# A nanobody against Bdellovibrio 6-carboxy-5,6,7,8-tetrahydropterin synthase

A tryptophan on a strand near the C-terminus was the landmark of this site on Bdellovibrio 6-carboxy-5,6,7,8-tetrahydropterin synthase. Every structure and binding outcome here was predicted, with no measurements behind it.

Target sequence: MIITLKSPFSAAHFYAQPQWDEHKNRETFGRCYTQYGHGHNYMLEAGFHCQNDSWKQQQQHYQSVLNNLTAVLDHEHLNFVIPEFKTNIPTTENICLYFLEKLKSQVKSEEISYLRLYEMDNIWTEIRL

Starting nanobody: DVQLVESGGGLVQPGGSLRLSCAASGRTLSTYVMGWFRQAPGKEREFIGAINWSGAIVYYALSEYGRFTISRDNSKNTLYLQMNSLRPEDTAVYYCAAGRGSLSRLRYRADYWGQGTLVTVSS

Co-folded model of the target and the binder:
Amino acid sequence: MIITLKSPFSAAHFYAQPQWDEHKNRETFGRCYTQYGHGHNYMLEAGFHCQNDSWKQQQQHYQSVLNNLTAVLDHEHLNFVIPEFKTNIPTTENICLYFLEKLKSQVKSEEISYLRLYEMDNIWTEIRL
Amino acid sequence: DVQLVESGGGLVQPGGSLRLSCAASGRTLSTYVMGWFRQAPGKEREFIGAINWSGAIVYYALSEYGRFTISRDNSKNTLYLQMNSLRPEDTAVYYCAAGRGSLSRLRYRADYWGQGTLVTVSS
Repeated sequence: MIITLKSPFSAAHFYAQPQWDEHKNRETFGRCYTQYGHGHNYMLEAGFHCQNDSWKQQQQHYQSVLNNLTAVLDHEHLNFVIPEFKTNIPTTENICLYFLEKLKSQVKSEEISYLRLYEMDNIWTEIRL
Repeated sequence: DVQLVESGGGLVQPGGSLRLSCAASGRTLSTYVMGWFRQAPGKEREFIGAINWSGAIVYYALSEYGRFTISRDNSKNTLYLQMNSLRPEDTAVYYCAAGRGSLSRLRYRADYWGQGTLVTVSS
């Protein structure tokens, strides 16, 4: 069966290509290109394959893994504190890919059904495995 | 030099469904993300969402809480927009677009556009 778990976090970011000048960045990204960034209330959602007779223990374990992952980014400025985002733009899909990489280091890929990241209730990205 | 051609628009009753198609051709298609926009009369163009080349990663800015689904079939070089539970306010010209970079960045810059296909939702 598939169990869906959620973990919220809040973080700030801006969009900039480091090889572009300020004019090109501002023309391309608009409000998303700010020197100080802006924030979102994200929700990380993951689906896991679980066995029917042990799902409560598996749920507690997976929930702890997700909460530990989101805690790293919670109340942080992603461009400054996460090394991957010094050279890669922290778009919603790139943040979701970052979480998938970290999740795969702790959970086998075949246990993961999908990963979804909401930047708002109706704006989200999804990676299916 | 990517070419995009939308099809599947038309008149549909409220509550109906419609699947739009976007046939893509050109060099280096695998380097592009693709997505859908719509523009209702008298309104600004809205970004619906985008999908990567493999089809494994989607981004939605306007999914209408699951009424709209983006998919693709690389054997046909075709992008799809499935629209369910259609409402009169979904009446618009729907555009296919392609661009380089991330899915969410397609909202800000698309390199190629289709001609659009009109969807009219009315009884």

Numbering ran sequentially along each chain, not by an antibody scheme. Initially, binder Ala56, Val58 and Tyr60 paired backbone to backbone with target Arg128, Glu126 and Trp124, as neighbouring β-strands do. In CDR3, Leu103 and Ser104 hydrogen-bonded to target Glu93, while Tyr108 lay against target Tyr15 and Cys32. Each step edited the baseline, meaning the best design so far.

## CDR2 and the target strand

In step 1, the Ala56→Glu, Ile57→Asn variant was predicted to bind far worse. Ala56 had paired with target Arg128, and Ile57 had rested on target Ile127. The variant could not be placed reliably, so lost hydrophobic packing was only a possible explanation.

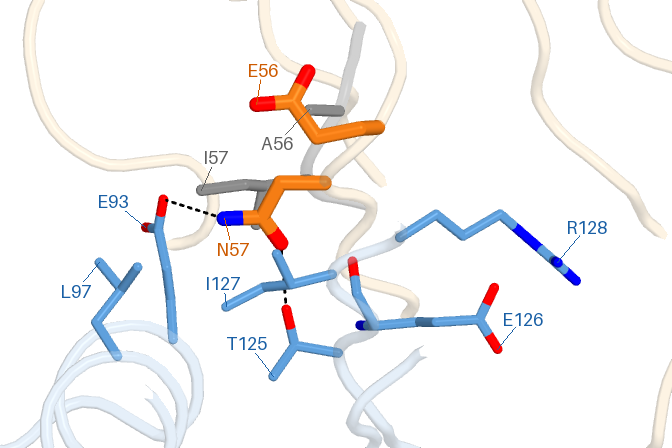
Ala56→Glu and Ile57→Asn near target Ile127 and Arg128, with old side chains gray, new ones orange and target residues blue. In every panel, a dashed line is a polar contact in that particular model; only those that persist from model to model count as bonds in the text.

Step 2 evaluated Ala56→Gly with Gly99→Asp, and the computed call was neutral. Glycine kept the backbone bond to target Arg128, which needed no side chain. Binder position 99 had no consistent target contact before or after.

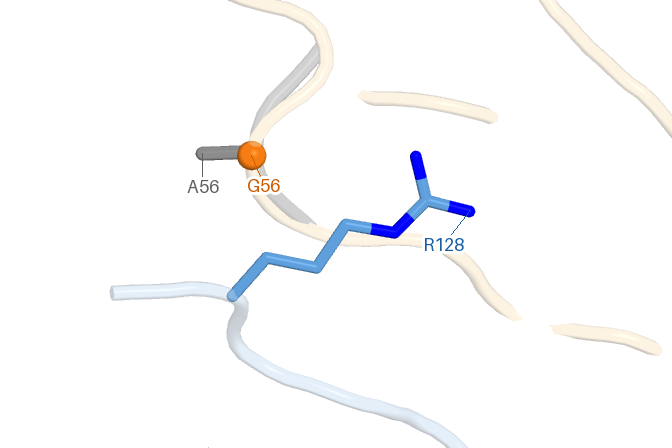
Ala56→Gly beside target Arg128.

In silico, step 3's Ala56→Pro and Val58→Tyr lowered affinity. The backbone pairing survived, but Tyr58 leaned on target Arg128 where valine had leaned on Glu126. Elsewhere, packing against target Thr92, Asn122 and Tyr15 disappeared, perhaps outweighing a new salt bridge from binder Arg107 to target Glu119.

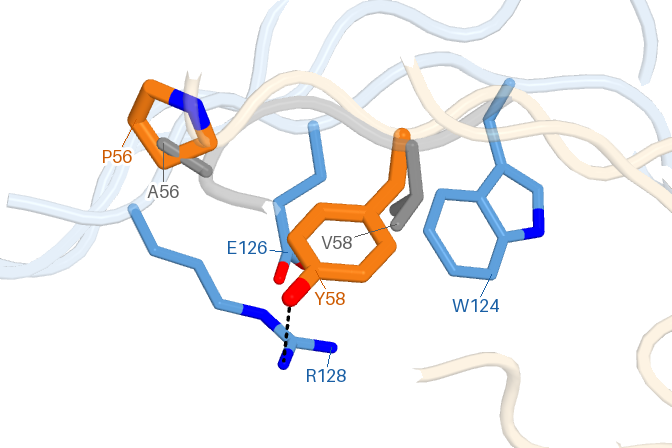
Ala56→Pro and Val58→Tyr with target Trp124, Glu126 and Arg128.

Carrying Ala56→Gly and Ser102→Leu in step 4, the binder was expected to attach about as firmly. Gly56 again paired with target Arg128. Leu102 covered target Glu93 and Asn94, where serine had only grazed Glu93, but binder Tyr59 left target Thr92, possibly an even trade.

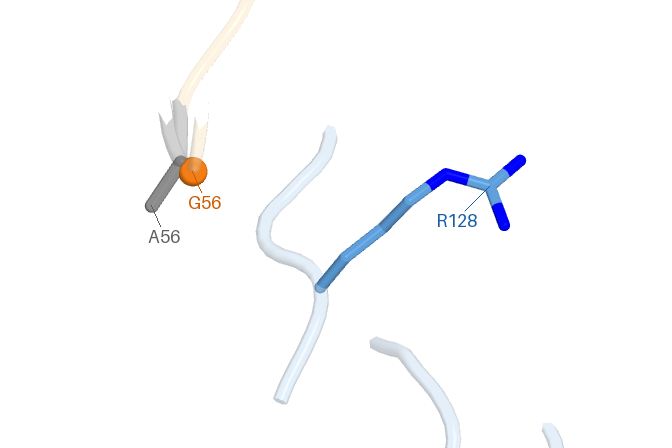
Ala56→Gly next to target Arg128.

## Contacts from both CDR2 and CDR3

Step 5's Ser104→Asn and Arg105→Pro probably made little difference to predicted binding. Position 104 swapped hydrogen bonds with target Glu93 for bonding to Tyr15. Pro105 met target Phe29, whereas arginine had skimmed Trp20. The starting design remained the baseline.

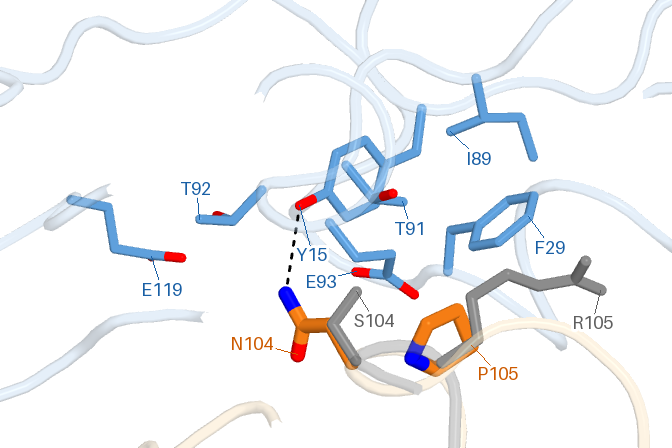
Ser104→Asn and Arg105→Pro with target Tyr15, Phe29 and Glu93.

In step 6, the Tyr59→Glu, Arg105→Tyr variant was modelled to bind better and became the baseline. Tyr59 had contacted target Thr92, Glu119, Ile123 and Thr125; Glu59 packed against and hydrogen-bonded to Thr125, although near the like-charged target Glu93. Tyr105 bonded to target Gln17 and covered Phe29 and Ile89, hydrophobic partners suited to a ring. Either edit could have been responsible.

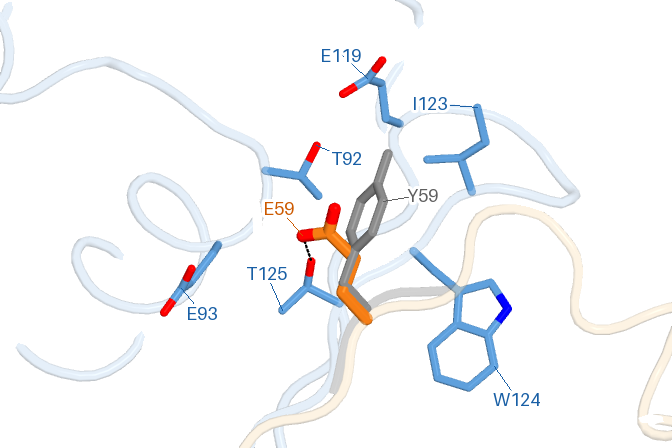
Tyr59→Glu among target Glu93, Glu119, Ile123 and Thr125.

Step 7 evaluated Ala56→Gln with Tyr105→Val, and the predicted effect was favorable, so both were kept. Gln56 retained the backbone pairing, lay along target Ile127 and Arg128, and added a hydrogen bond to the latter's backbone. Binder Ile57 also reached target Leu97. Val105 merely brushed target Ile89, suggesting that the tyrosine's contacts were dispensable.

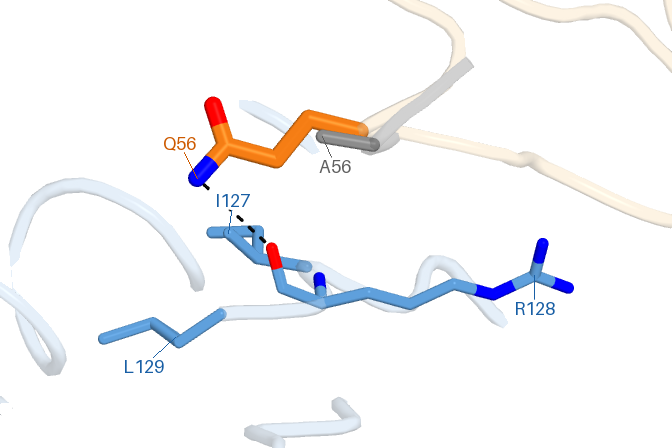
Ala56→Gln with target Ile127, Arg128 and Leu129.

## CDR3 and the target helices

In step 8, Ser104→Met and Arg109→Tyr lowered computed affinity. Serine had by now been resting on target Thr91, and methionine reached Tyr15, Phe29 and Ile89 as well. Tyr109, however, hardly met target Thr28, to which arginine had hydrogen-bonded, and binder Gln56 lost its packing on target Arg128. The extra hydrophobic contact apparently did not compensate.

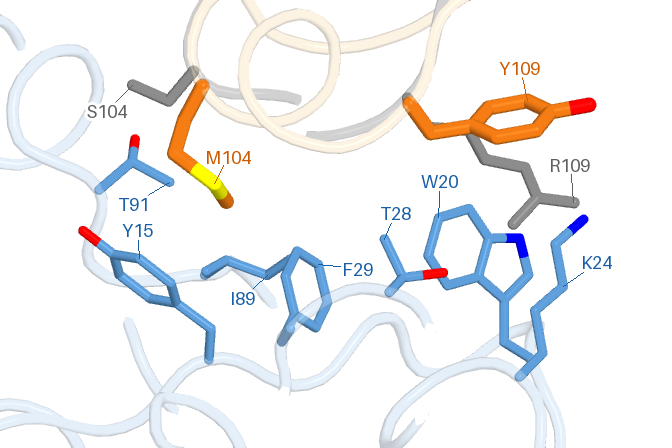
Ser104→Met and Arg109→Tyr with target Tyr15, Thr28, Phe29 and Thr91.

With Gly55→Gln and Ser102→Thr in step 9, the binder was predicted to hold with similar firmness. Gln55 only grazed target Arg128, where glycine had lacked a steady partner. Thr102 sat more closely on target Glu93 than serine had, while binder Ile57 left target Leu97. Neither edit was kept.

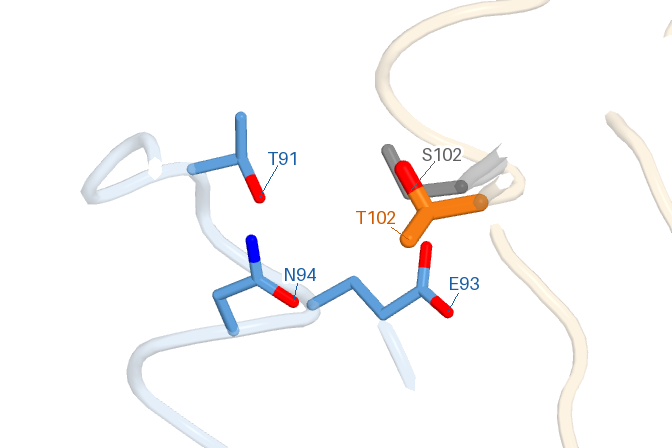
Ser102→Thr near target Thr91, Glu93 and Asn94.

Step 10's Leu103→Gly and Ser104→Gly probably left modelled binding about level, and the baseline stood. Side-chain packing on target Glu93 and Thr91 vanished, but the glycine backbones hydrogen-bonded to those same residues. Much of this loop's grip therefore seemed to come from its main chain.

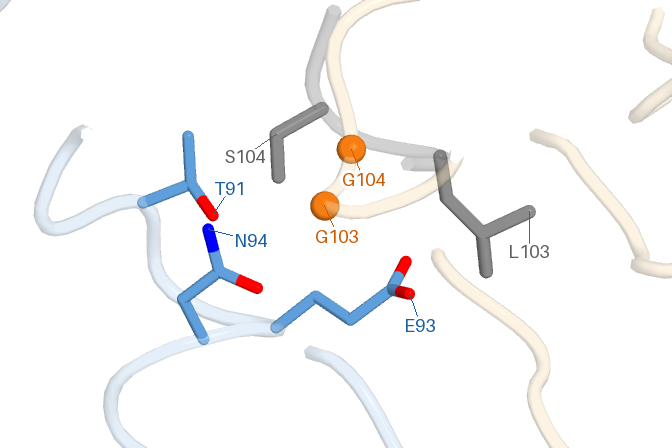
Leu103→Gly and Ser104→Gly by target Thr91 and Glu93, with the old binder laid onto the new pose.

In step 11, the Leu103→Val, Tyr108→Phe, Arg109→Ile variant was predicted to bind worse. Val103 still touched target Glu93 but lost the backbone bond. Tyr108 had nestled among target Tyr15, Thr28, Phe29 and Cys32, and Arg109 had held Thr28; neither replacement kept a steady contact, suggesting that this stretch had pulled away.

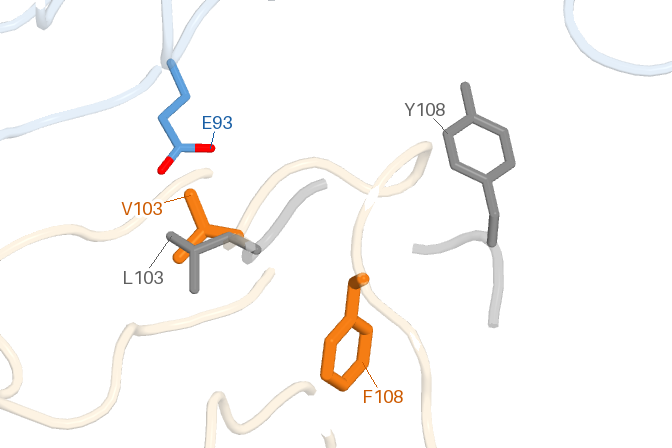
Leu103→Val and Tyr108→Phe with target Glu93, the old binder overlaid on the new pose.

Step 12 evaluated Glu59→Asn, Ser104→Glu and Tyr108→Ile, and the computed call was strongly unfavorable. Asn59 still bonded to target Thr125 and added the Trp124 backbone. Glu104 gained hydrogen bonds to target Tyr15 and Thr92 but approached the negative Glu119, while Ile108 retained only target Phe29. Repulsion and lost aromatic packing were both plausible causes.

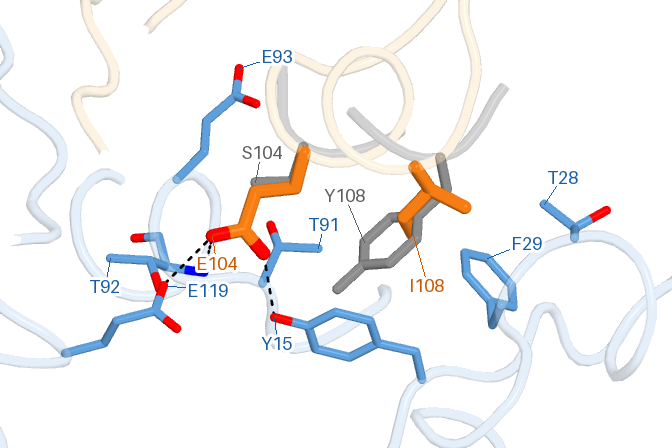
Ser104→Glu and Tyr108→Ile with target Tyr15, Phe29, Thr92 and Glu119.

In silico, step 13's Val58→Ile and Ser104→Asp reduced affinity. Ile58 preserved the pairing with target Glu126. Asp104 added hydrogen bonds to target Thr91 and the backbones of Thr92 and Glu93, but its charge beside Glu93 may have cost more than they returned. Binder Gln56 also lost packing.

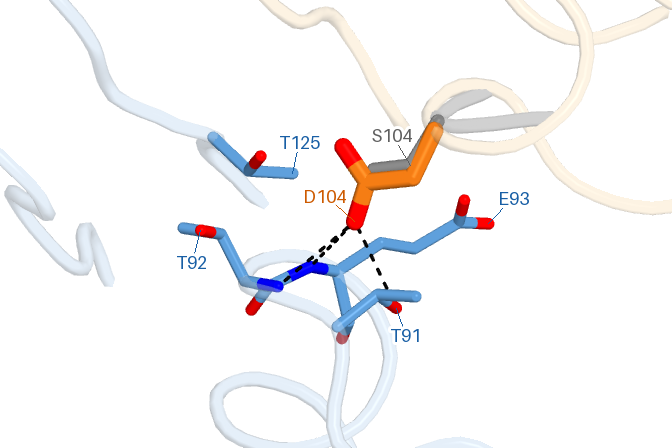
Ser104→Asp beside target Thr91, Thr92 and Glu93.

Carrying Leu103→Ile, Ser104→Thr and Arg109→Gly in step 14, the binder was expected to attach more firmly, and all three joined the baseline. Ile103 kept leucine's contacts with target Glu93. Thr104 packed against target Thr91, as serine had, and hydrogen-bonded to Thr91 and Glu93 without bringing a charge. Gly109 gave up target Thr28 but removed a positive charge near target Lys24. Either change might have helped, though binder Gln56 and Ile57 lost some packing.

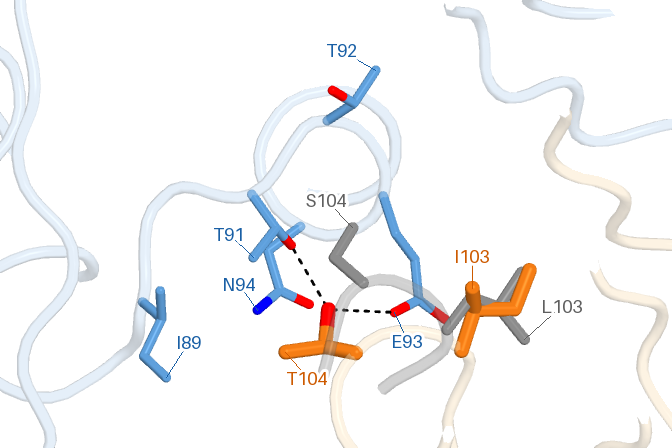
Leu103→Ile and Ser104→Thr with target Thr91, Glu93 and Asn94.

Step 15's Ile103→Tyr and Tyr108→Ile probably impaired binding, and the predicted loss was large. Ile103 had held target Glu93, and Tyr108 had covered target Tyr15, Thr28 and Phe29. No trustworthy arrangement emerged for the variant, so its contacts could not explain the drop.

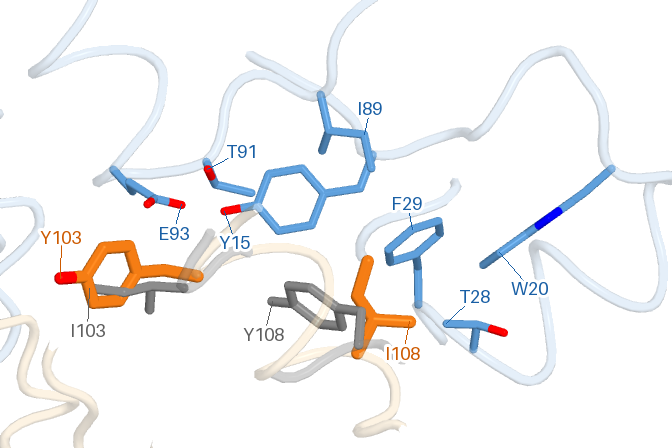
Ile103→Tyr and Tyr108→Ile near target Tyr15, Phe29 and Glu93, with the variant laid onto the earlier design's pose.

## The strand and its neighbouring helix

In step 16, the Val58→Tyr, Thr104→His variant was modelled to bind far worse. Tyr58 kept its backbone pairing and added contacts with target Trp124, Glu126 and Arg128. His104 lost threonine's side-chain bonds to target Thr91 and Glu93, and binder Tyr108 left target Thr28. The larger rings may have strained the fit.

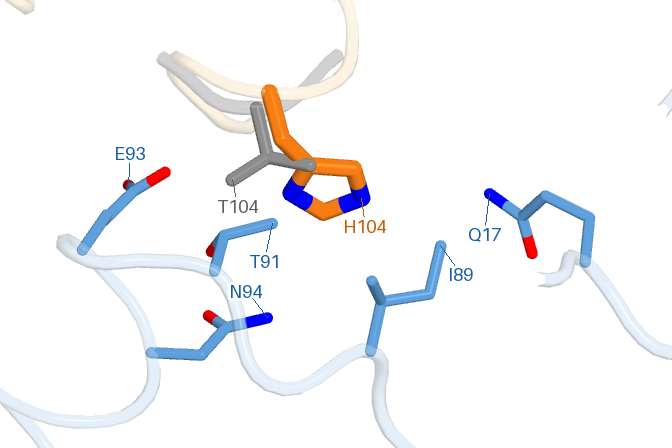
Thr104→His near target Ile89, Thr91 and Glu93.

Step 17 evaluated Ile57→Val with Glu59→Phe, and the prediction was unfavorable. Val57 stayed against target Ile127. Phe59 spread over target Thr92, Ile123, Trp124 and Thr125 but could not make glutamate's hydrogen bond to Thr125. That loss, or the smaller side chain at 57, may have mattered.

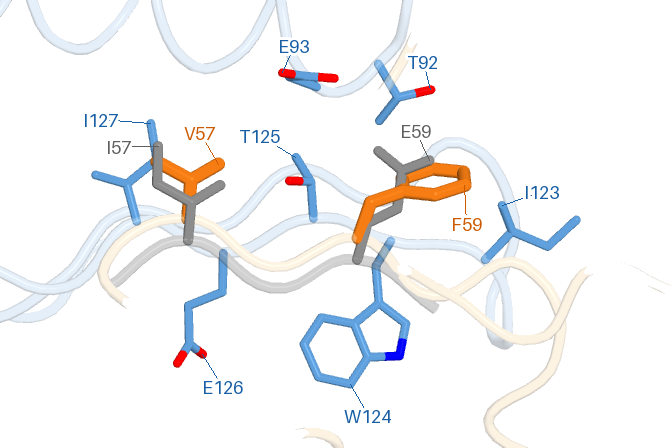
Ile57→Val and Glu59→Phe with target Thr92, Ile123, Thr125 and Ile127.

## The whole interface

The best design came from step 14 and was predicted to bind far better than the start, with a confidently modelled interface. Its net edits were Ala56→Gln, Tyr59→Glu, Leu103→Ile, Ser104→Thr, Arg105→Val and Arg109→Gly.

Final sequence: DVQLVESGGGLVQPGGSLRLSCAASGRTLSTYVMGWFRQAPGKEREFIGAINWSGQIVEYALSEYGRFTISRDNSKNTLYLQMNSLRPEDTAVYYCAAGRGSITVLRYGADYWGQGTLVTVSS

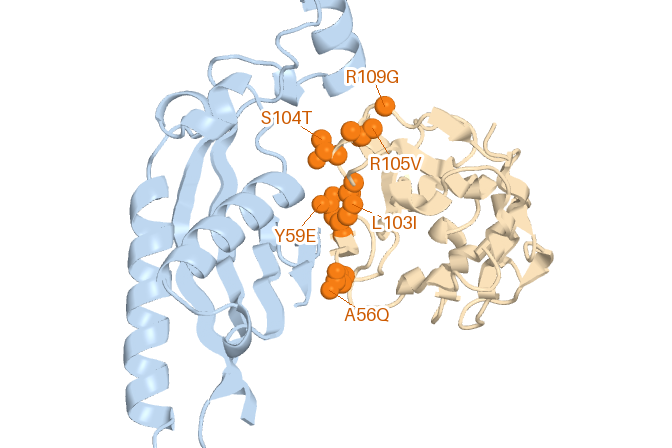
The final complex, with the target pale blue, the binder pale orange and side chains that differ from the start as orange spheres.

Along the strand, the predictions favored backbone pairing from binder positions 56, 58 and 60 to target Arg128, Glu126 and Trp124. With it went isoleucine at 57 against target Ile127, a compact valine at 58, and a hydrogen-bonding side chain at 59. In CDR3, they favored a backbone bond from 103 to target Glu93, a small, neutral hydroxyl side chain at 104 for target Thr91 and Glu93, and tyrosine at 108 against target Tyr15, Thr28 and Phe29.

Edits always came in groups, so individual blame remained an inference. Still, the predictions argued against acidic or bulky residues at binder position 104, enlarging Val58, and replacing Ile57 or Tyr108, even when the replacement added contacts.